The target is a DUF1652 domain-containing protein from Pseudomonas.

Target sequence: MAKMPLKVAVLHIRQYFQPLVVNITPLTSRTMDVTLLDPKTGESVTLQAIPCRRMISPAELFQLINLIESQAEARMPSVFSSHFVNKLHQL

Starting nanobody (VHH), numbered sequentially along the chain: QVQLVETGGGSVQAGDSLTLSCAASERLIGVLTEGWYRQVPGKEREPVAALSVSAGRTNYADSVEGRFTISRDNAKNTMYLRMSSLKPEDTAVYYCAAKVITPNWYLRDYWGQGTQVTVSS

Structure prediction before any mutation:
Amino acid sequence: MAKMPLKVAVLHIRQYFQPLVVNITPLTSRTMDVTLLDPKTGESVTLQAIPCRRMISPAELFQLINLIESQAEARMPSVFSSHFVNKLHQL
Amino acid sequence: QVQLVETGGGSVQAGDSLTLSCAASERLIGVLTEGWYRQVPGKEREPVAALSVSAGRTNYADSVEGRFTISRDNAKNTMYLRMSSLKPEDTAVYYCAAKVITPNWYLRDYWGQGTQVTVSS
């Protein structure tokens, strides 16, 4: 099972949530704050104390993205409605 | 190798309904988002509807909101697009797609081959 450094996992997280701007602030070796910002409206949400590790497995990245999305959607539902359709790969 | 396969396309008249289906050839693991795109010849492929697997959240392009519904039957590993009140402007090739975290750390998109929907006035 290959693991990646958290900073590499953050790149995948940013890609997944585009066009929302994602900012990650590590708090401890095991927690971080995640801010998602809608660049069109300036609306943002900060998710506090999200669990993280220095080295992330594929399963952990999947779980982390789902956790961030679920919590962010609860806080900014209309923003997530408008942005989800554009996340799939374009030709 | 995973393939997504669309079915249910066809020719109908304005005001009719159609339901498109999207099945994966094998179980996908790590699916984050599923959705539908459409393309009119000579134009860019445009998003139609998406479903976030974790949140159960749906979203729609403005042009189809209120008329189209995306859903998933997890037992059948099949995603659906129910299209009602169809307009000639909905004529396009419809593609299903899924965004997945692979075991080797890529966000990967899977696409179907497309199914034609034609709406006559």
């Amino acid at each position: 099972m290959a693991k990646m450094p958290l900073k590499v996992a953050v790149l995948h997280i940013r890609q997944y949530f585009q066009p929302l701007v994602v900012n990650i602030t590590p708090l401890t070796s095991r927690t971080m704050d995640v801010t998602l910002l809608d660049p069109k409206t300036g609306e943002s949400v900060t998710l506090q104390a999200i669990p993280c590790r220095r080295m992330i497995s594929p399963a952990e990245l999947f779980q982390l993205i789902n956790l961030i999305e679920s919590q962010a959607e609860a806080r900014m539902p209309s923003v997530f409605s408008s942005h989800f359709v554009n996340k799939l790969h374009q030709l | 190798q995973v393939q997504l396969v669309e079915t249910g396309g066809g020719s109908v008249q304005a005001g009719d309904s159609l339901t498109l289906s999207c099945a994966a050839s094998e179980r996908l693991i790590g699916v984050l988002t599923e959705g539908w795109y459409r393309q009119v010849p000579g134009k860019e492929r445009e998003p139609v509807a998406a479903l976030s697997v974790s949140a159960g959240r749906t979203n729609y392009a403005d042009s189809v909101e209120g008329r189209f519904t995306i859903s998933r039957d997890n037992a059948k590993n099949t995603m659906y697009l129910r299209m009602s009140s169809l307009k000639p402007e909905d004529t396009a090739v419809y593609y299903c797609a899924a965004k997945v975290i692979t075991p080797n750390w890529y966000l990967r998109d899977y696409w179907g081959q497309g199914t034609q929907v034609t709406v006559s006035s």

All structures and binding outcomes described here are computational predictions, and none has been measured.

## Design 1: positions 54 and 57

Combining S54Y and R57M in CDR2 is predicted to boost binding. Ser54 hydrogen-bonds to the target's Asn66, whereas the larger tyrosine gives up that bond and lies against both Asn66 and Ser70. Met57 loses the arginine's salt bridge to target Glu73, but still rests on Glu73 and Phe80 and also reaches Glu69. Broader packing may outweigh the lost polar interactions, although neither mutation can be credited separately. This design becomes the parent.

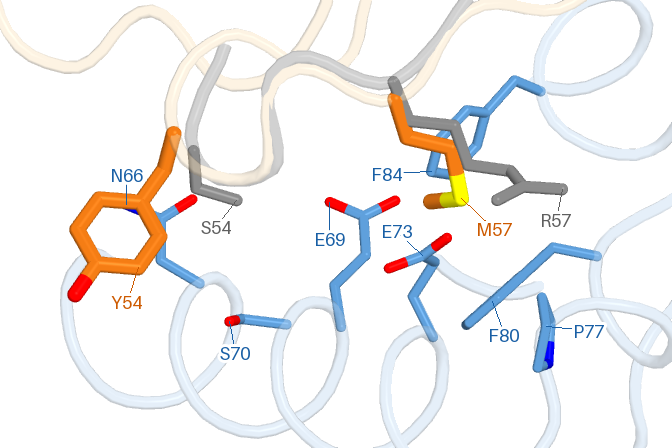
S54Y and R57M near target Asn66, Glu69, Ser70, Glu73 and Phe80, with old side chains in gray, new ones in orange and target residues in blue. In every panel, a dashed line is a polar contact in that particular model; the text counts only contacts that most of the models share.

## Design 2: position 30

The CDR1 mutation G30R is predicted to boost binding greatly. Glycine, with no side chain, only grazes the target's Phe62, while arginine packs against both Pro58 and Phe62. No salt bridge appears, so the gain plausibly comes from the long side chain covering exposed nonpolar surface. Arg30 is carried forward in the new parent.

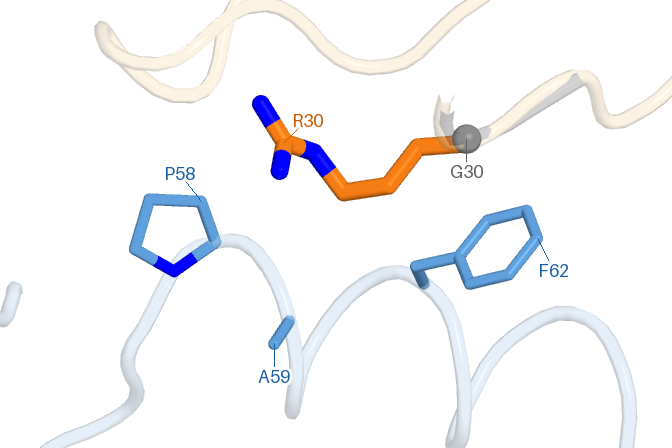
G30R beside target Pro58, Ala59 and Phe62.

## Design 3: positions 32, 52 and 109

Together, L32V, S52M and D109E are computed to be highly unfavorable. In the parent, Leu32 of CDR1 sits against the target's hydrophobic Tyr16, Phe62 and Ile65. Ser52 of CDR2 hydrogen-bonds to target Glu69, which methionine could not do, and Asp109 of CDR3 makes little contact. The variant cannot be placed reliably on the target, so its contacts are unknown, and the parent is retained.

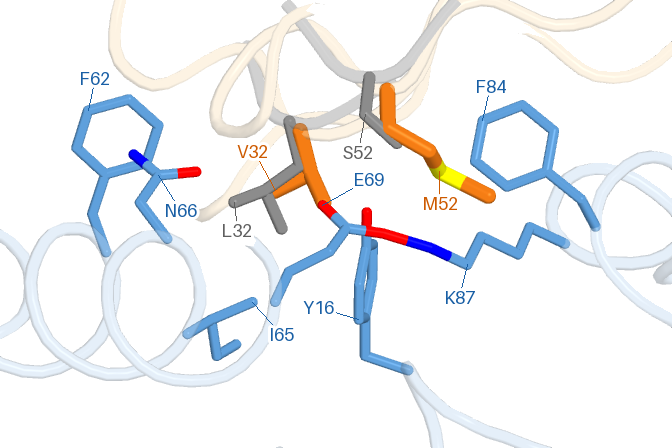
L32V and S52M laid onto the parent's pose, near target Tyr16, Phe62, Ile65, Glu69 and Phe84.

## Design 4: position 32

With L32I alone, the nanobody is expected to be a much weaker binder. Isoleucine meets target Tyr16, Phe62 and Ile65 just as leucine does, so the local contacts do not explain the drop. Elsewhere, the binder's Thr33 loses its packing on target Leu88, and framework Tyr37 its packing on His89. Branching closer to the backbone may alter how CDR1 settles. Leu32 stays.

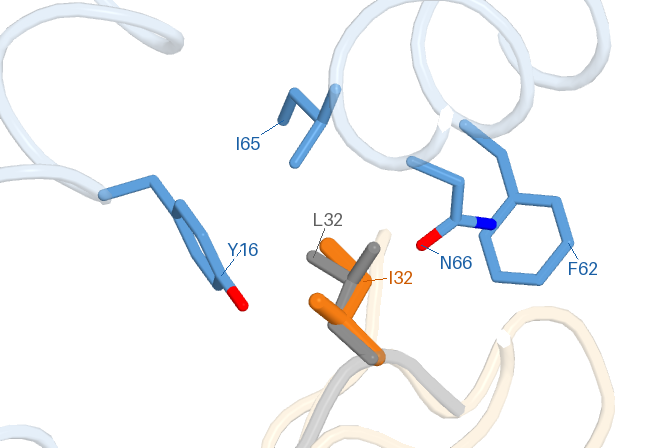
L32I among target Tyr16, Phe62, Ile65 and Asn66.

## Design 5: positions 52, 54 and 59

The CDR2 mutations S52F, Y54A and N59V are jointly predicted to be very damaging. Phe52 contacts target Phe84 and Lys87 but forfeits the serine's hydrogen bond to Glu69. Ala54 still touches target Asn66 and forms a backbone hydrogen bond to Ser70, yet no longer packs on that serine. Val59, like the asparagine it replaces, lies against target Phe84 and Val85. The lost Glu69 bond and missing tyrosine ring are both plausible causes, and none of the mutations is kept.

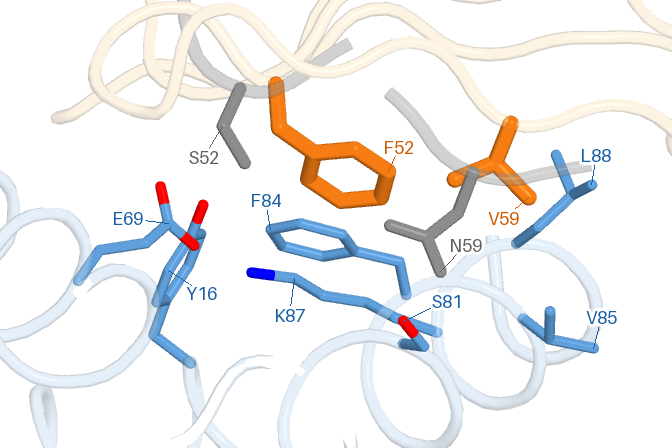
S52F and N59V near target Glu69, Phe84, Val85 and Lys87.

## Design 6: position 32

On its own, L32V is predicted to diminish binding sharply. The shorter valine keeps target Tyr16 and Phe62 but no longer reaches Ile65, and new contacts elsewhere evidently do not compensate. This mutation could therefore account for the outcome of design 3. Since isoleucine reaches Ile65 and also fares poorly, the site appears to select for shape as well as length. The parent is unchanged.

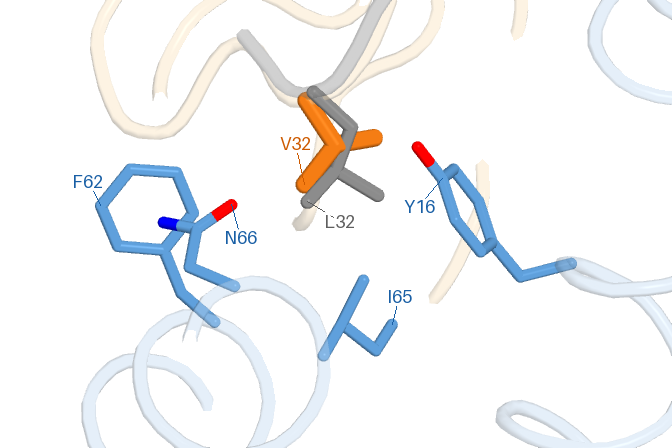
L32V beside target Tyr16, Phe62 and Ile65.

## Design 7: position 30

R30L is computed to be unfavorable. Leucine rests on target Pro58 and Phe62, as arginine does, while the binder's Ser52 loses contact with target Phe84. These contacts offer no clear explanation. Arginine may suit this site because it can lay a long aliphatic stem on the target and leave its charged tip in water. Arg30 is retained.

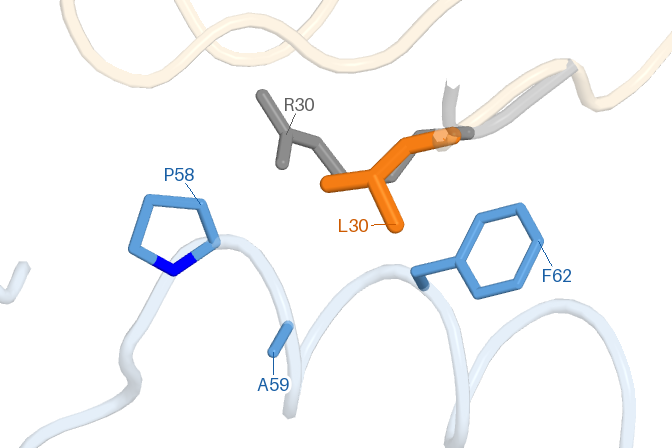
R30L next to target Pro58, Ala59 and Phe62.

## Design 8: position 32

L32G is predicted to be severely deleterious, and no dependable model of the complex emerges. Glycine removes the side chain that spans target Tyr16, Phe62 and Ile65, and it also makes the backbone more flexible. Alongside the isoleucine and valine results, this suggests that Leu32 is a closely fitted anchor, and it remains in place.

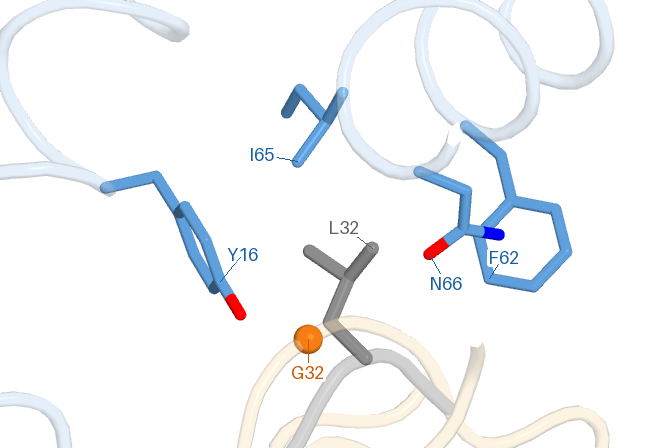
L32G laid onto the parent's pose, facing target Tyr16, Phe62 and Ile65.

## Design 9: positions 34, 52 and 105

The combination of E34Y, S52T and W105V is predicted to be neutral. Position 34 in CDR1 only brushes target Leu88 with either side chain. Thr52 packs against target Glu69 but lacks the serine's hydrogen bond and its contact with Phe84. In CDR3, Trp105 covers target Ala2, Lys3, Met4 and Pro58 and makes a backbone hydrogen bond to His12, whereas Val105 has no persistent contact. Those interactions seem dispensable, unless the other mutations offset their loss. The parent stays.

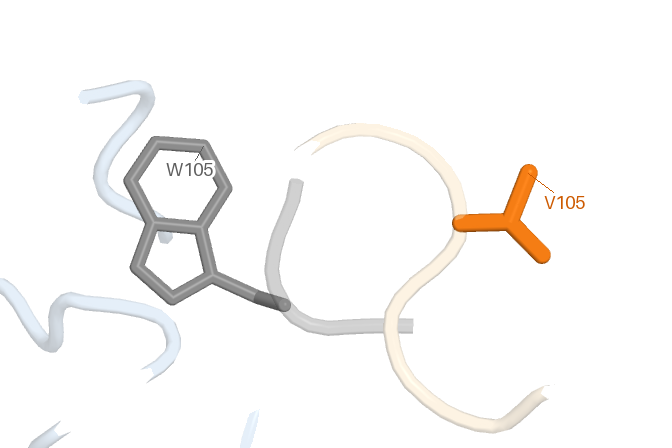
W105V, with the parent laid onto the new pose and no target residue close enough to be drawn.

## Design 10: positions 30, 101 and 102

A design carrying R30F, I101R and T102S is expected to be a far weaker binder. In the parent, Arg30 and CDR3's Ile101 both cover target Pro58 and Phe62, with Ile101 also reaching Leu61, while Thr102 is marginal. A rigid ring and a new charge on this shared nonpolar patch could each be disruptive, but the variant's position is too uncertain to tell. It is set aside.

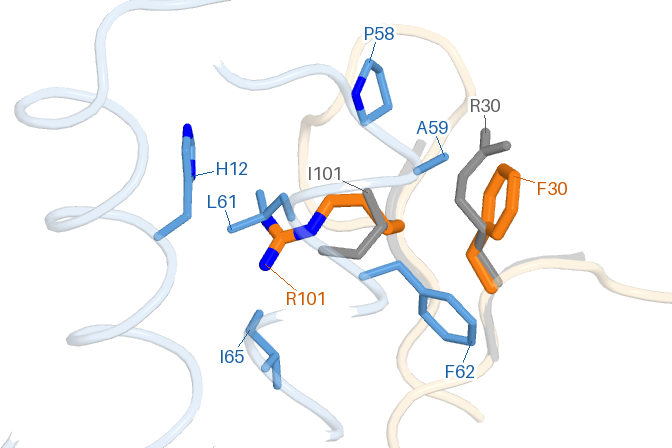
R30F and I101R laid onto the parent's pose, near target Pro58, Leu61 and Phe62.

## Design 11: position 101

I101W is predicted to be highly damaging, again without a trustworthy pose. Tryptophan is hydrophobic but much bulkier than isoleucine, and it probably does not fit the space beside target Pro58, Leu61 and Phe62. Because only this position changes, the result shows that the site is sensitive in its own right. Ile101 is kept.

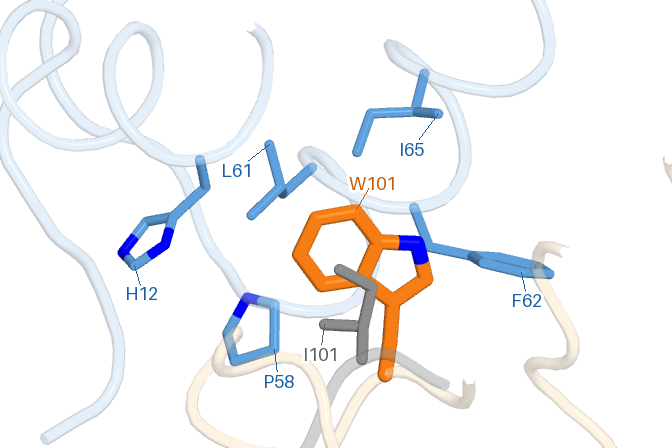
I101W laid onto the parent's pose, beside target Pro58, Leu61 and Phe62.

## Design 12: positions 30, 33 and 54

R30N, T33K and Y54S together are predicted to diminish binding substantially. The shorter Asn30 keeps target Phe62 but loses Pro58. In CDR1, Lys33 exchanges the threonine's hydrogen bond to target Tyr16 and packing on Leu88 for contact with Leu91. Ser54 recovers its hydrogen bond to target Asn66 but leaves Ser70. The design removes side chains introduced in both earlier gains, so the loss cannot be assigned to lysine. The parent is retained.

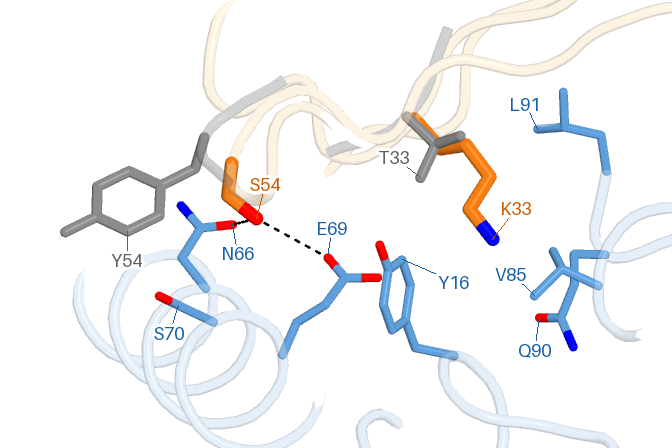
T33K and Y54S near target Tyr16, Asn66, Ser70 and Leu91.

## Design 13: positions 32, 51 and 54

Introducing L32P, L51P and Y54E is computed to be strongly unfavorable, and the binder finds no well-defined placement. Pro32 replaces the leucine anchor. Leu51 scarcely meets target Phe84, but proline there could distort the CDR2 backbone. Glu54 substitutes a negative charge for the ring on target Asn66 and Ser70, near the acidic Glu69. Any of these could contribute, and none is adopted.

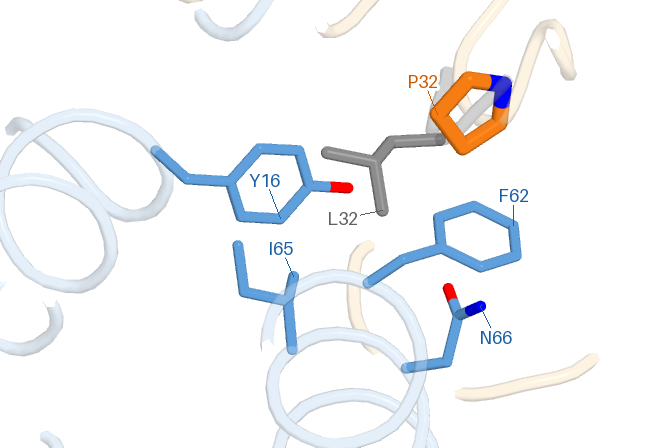
L32P laid onto the parent's pose, near target Tyr16, Phe62 and Ile65.

## Design 14: positions 33, 55 and 105

The set T33K, A55T and W105V is predicted to be beneficial. The binder shifts on the target, and Lys33 trades the threonine's contacts with Tyr16 and Leu88 for a hydrogen bond to the Val85 backbone and packing on Asn86. Thr55 in CDR2 adds target Glu69 to the alanine's contact with Ser70. Val105 abandons the tryptophan's packing and only skims target His12, while the binder's Asn59 gains a hydrogen bond to the target's Phe80 backbone.

T33K and W105V have each appeared in a combination with no predicted gain, so their effects may depend on context, or Thr55 may supply the benefit. All three pass into the new parent.

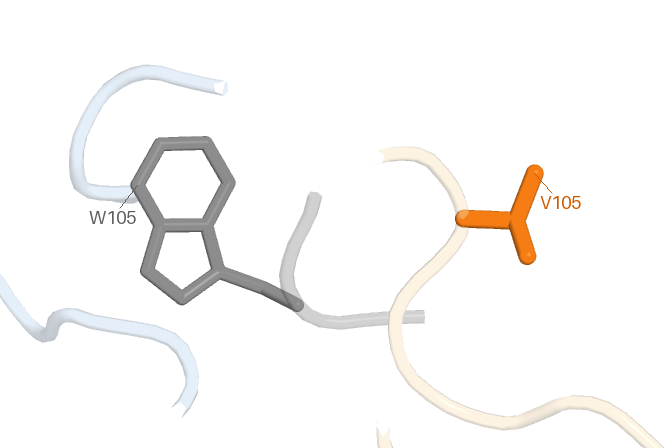
W105V, with the previous binder laid onto the new pose and no target residue near enough to appear.

## Design 15: position 99

K99L, in CDR3, is predicted to be advantageous. Lysine lies against target Tyr16, Asn86 and Leu88 and hydrogen-bonds to Asn86. Leucine keeps Tyr16 and Leu88 and exchanges Asn86 for Val85, giving it largely nonpolar surroundings that probably suit it better than they would a charged residue. The binder's Lys33 also gains a hydrogen bond to target His83 and packing on His83 and Phe84. This design becomes the parent.

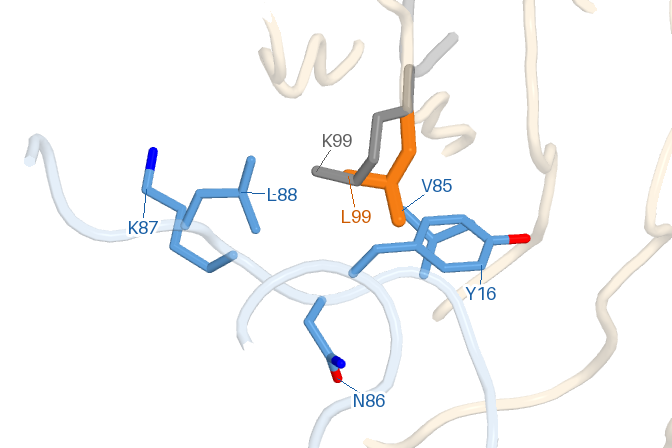
K99L among target Tyr16, Val85, Asn86 and Leu88.

## Design 16: positions 33, 98 and 106

With K33R, A98G and Y106L, the design is expected to be a weaker binder. Arg33 hydrogen-bonds to target Tyr16 and packs on Tyr16 and Leu88, but lacks the lysine's salt bridge to Glu69 and hydrogen bond to His83. In CDR3, Gly98 loses a faint contact with target Val85, and Leu106 preserves the tyrosine's contacts with Met4, His12 and Pro58. The binder's Asn59 also loses hydrogen bonds to the target backbone at Ser81 and His83. Disruption of this polar network is a likely cause, though no mutation is isolated. The parent stands.

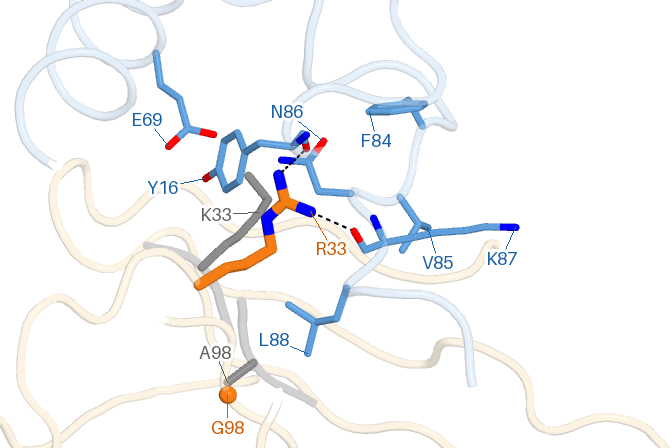
K33R and A98G near target Tyr16, Glu69, Phe84, Val85 and Leu88.

## What the predictions favor

Design 15 is the best overall, carrying G30R, T33K, S54Y, A55T, R57M, K99L and W105V. It is expected to be a much stronger binder than the starting nanobody, and its interface is modelled with confidence.

Final sequence: QVQLVETGGGSVQAGDSLTLSCAASERLIRVLKEGWYRQVPGKEREPVAALSVYTGMTNYADSVEGRFTISRDNAKNTMYLRMSSLKPEDTAVYYCAALVITPNVYLRDYWGQGTQVTVSS

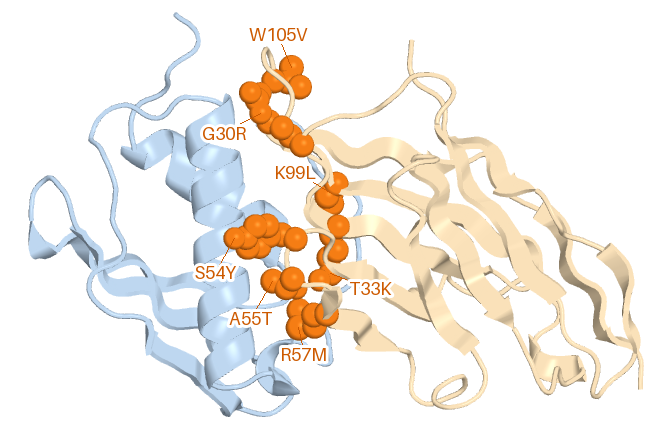
The final complex, with the target in pale blue, the binder in pale orange and side chains that differ from the start as orange spheres.

The predictions favor closely fitted packing on the target's hydrophobic helical surface. The binder needs leucine at 32 against target Tyr16, Phe62 and Ile65, and a compact nonpolar residue such as Ile101 against Pro58, Leu61 and Phe62. Arginine is preferred at 30 beside target Phe62, and leucine at 99 among Tyr16, Val85 and Leu88.

Support for the remaining positions comes from combined mutations and is less direct. Tyr54, Thr55 and Met57 cover the target helix from Asn66 to Glu73. Lys33 and Ser52 provide polar partners for target Glu69, and Asn59 hydrogen-bonds to the target backbone around Ser81. A large aromatic residue at 105 appears unnecessary.

The changes to avoid are shortening or reshaping Leu32, placing tryptophan at 101, and replacing Arg30 with glycine or leucine. More tentatively, the predictions disfavor charge at 101, proline at 51, removal of the Tyr54 ring and disturbance of the polar contacts around Lys33.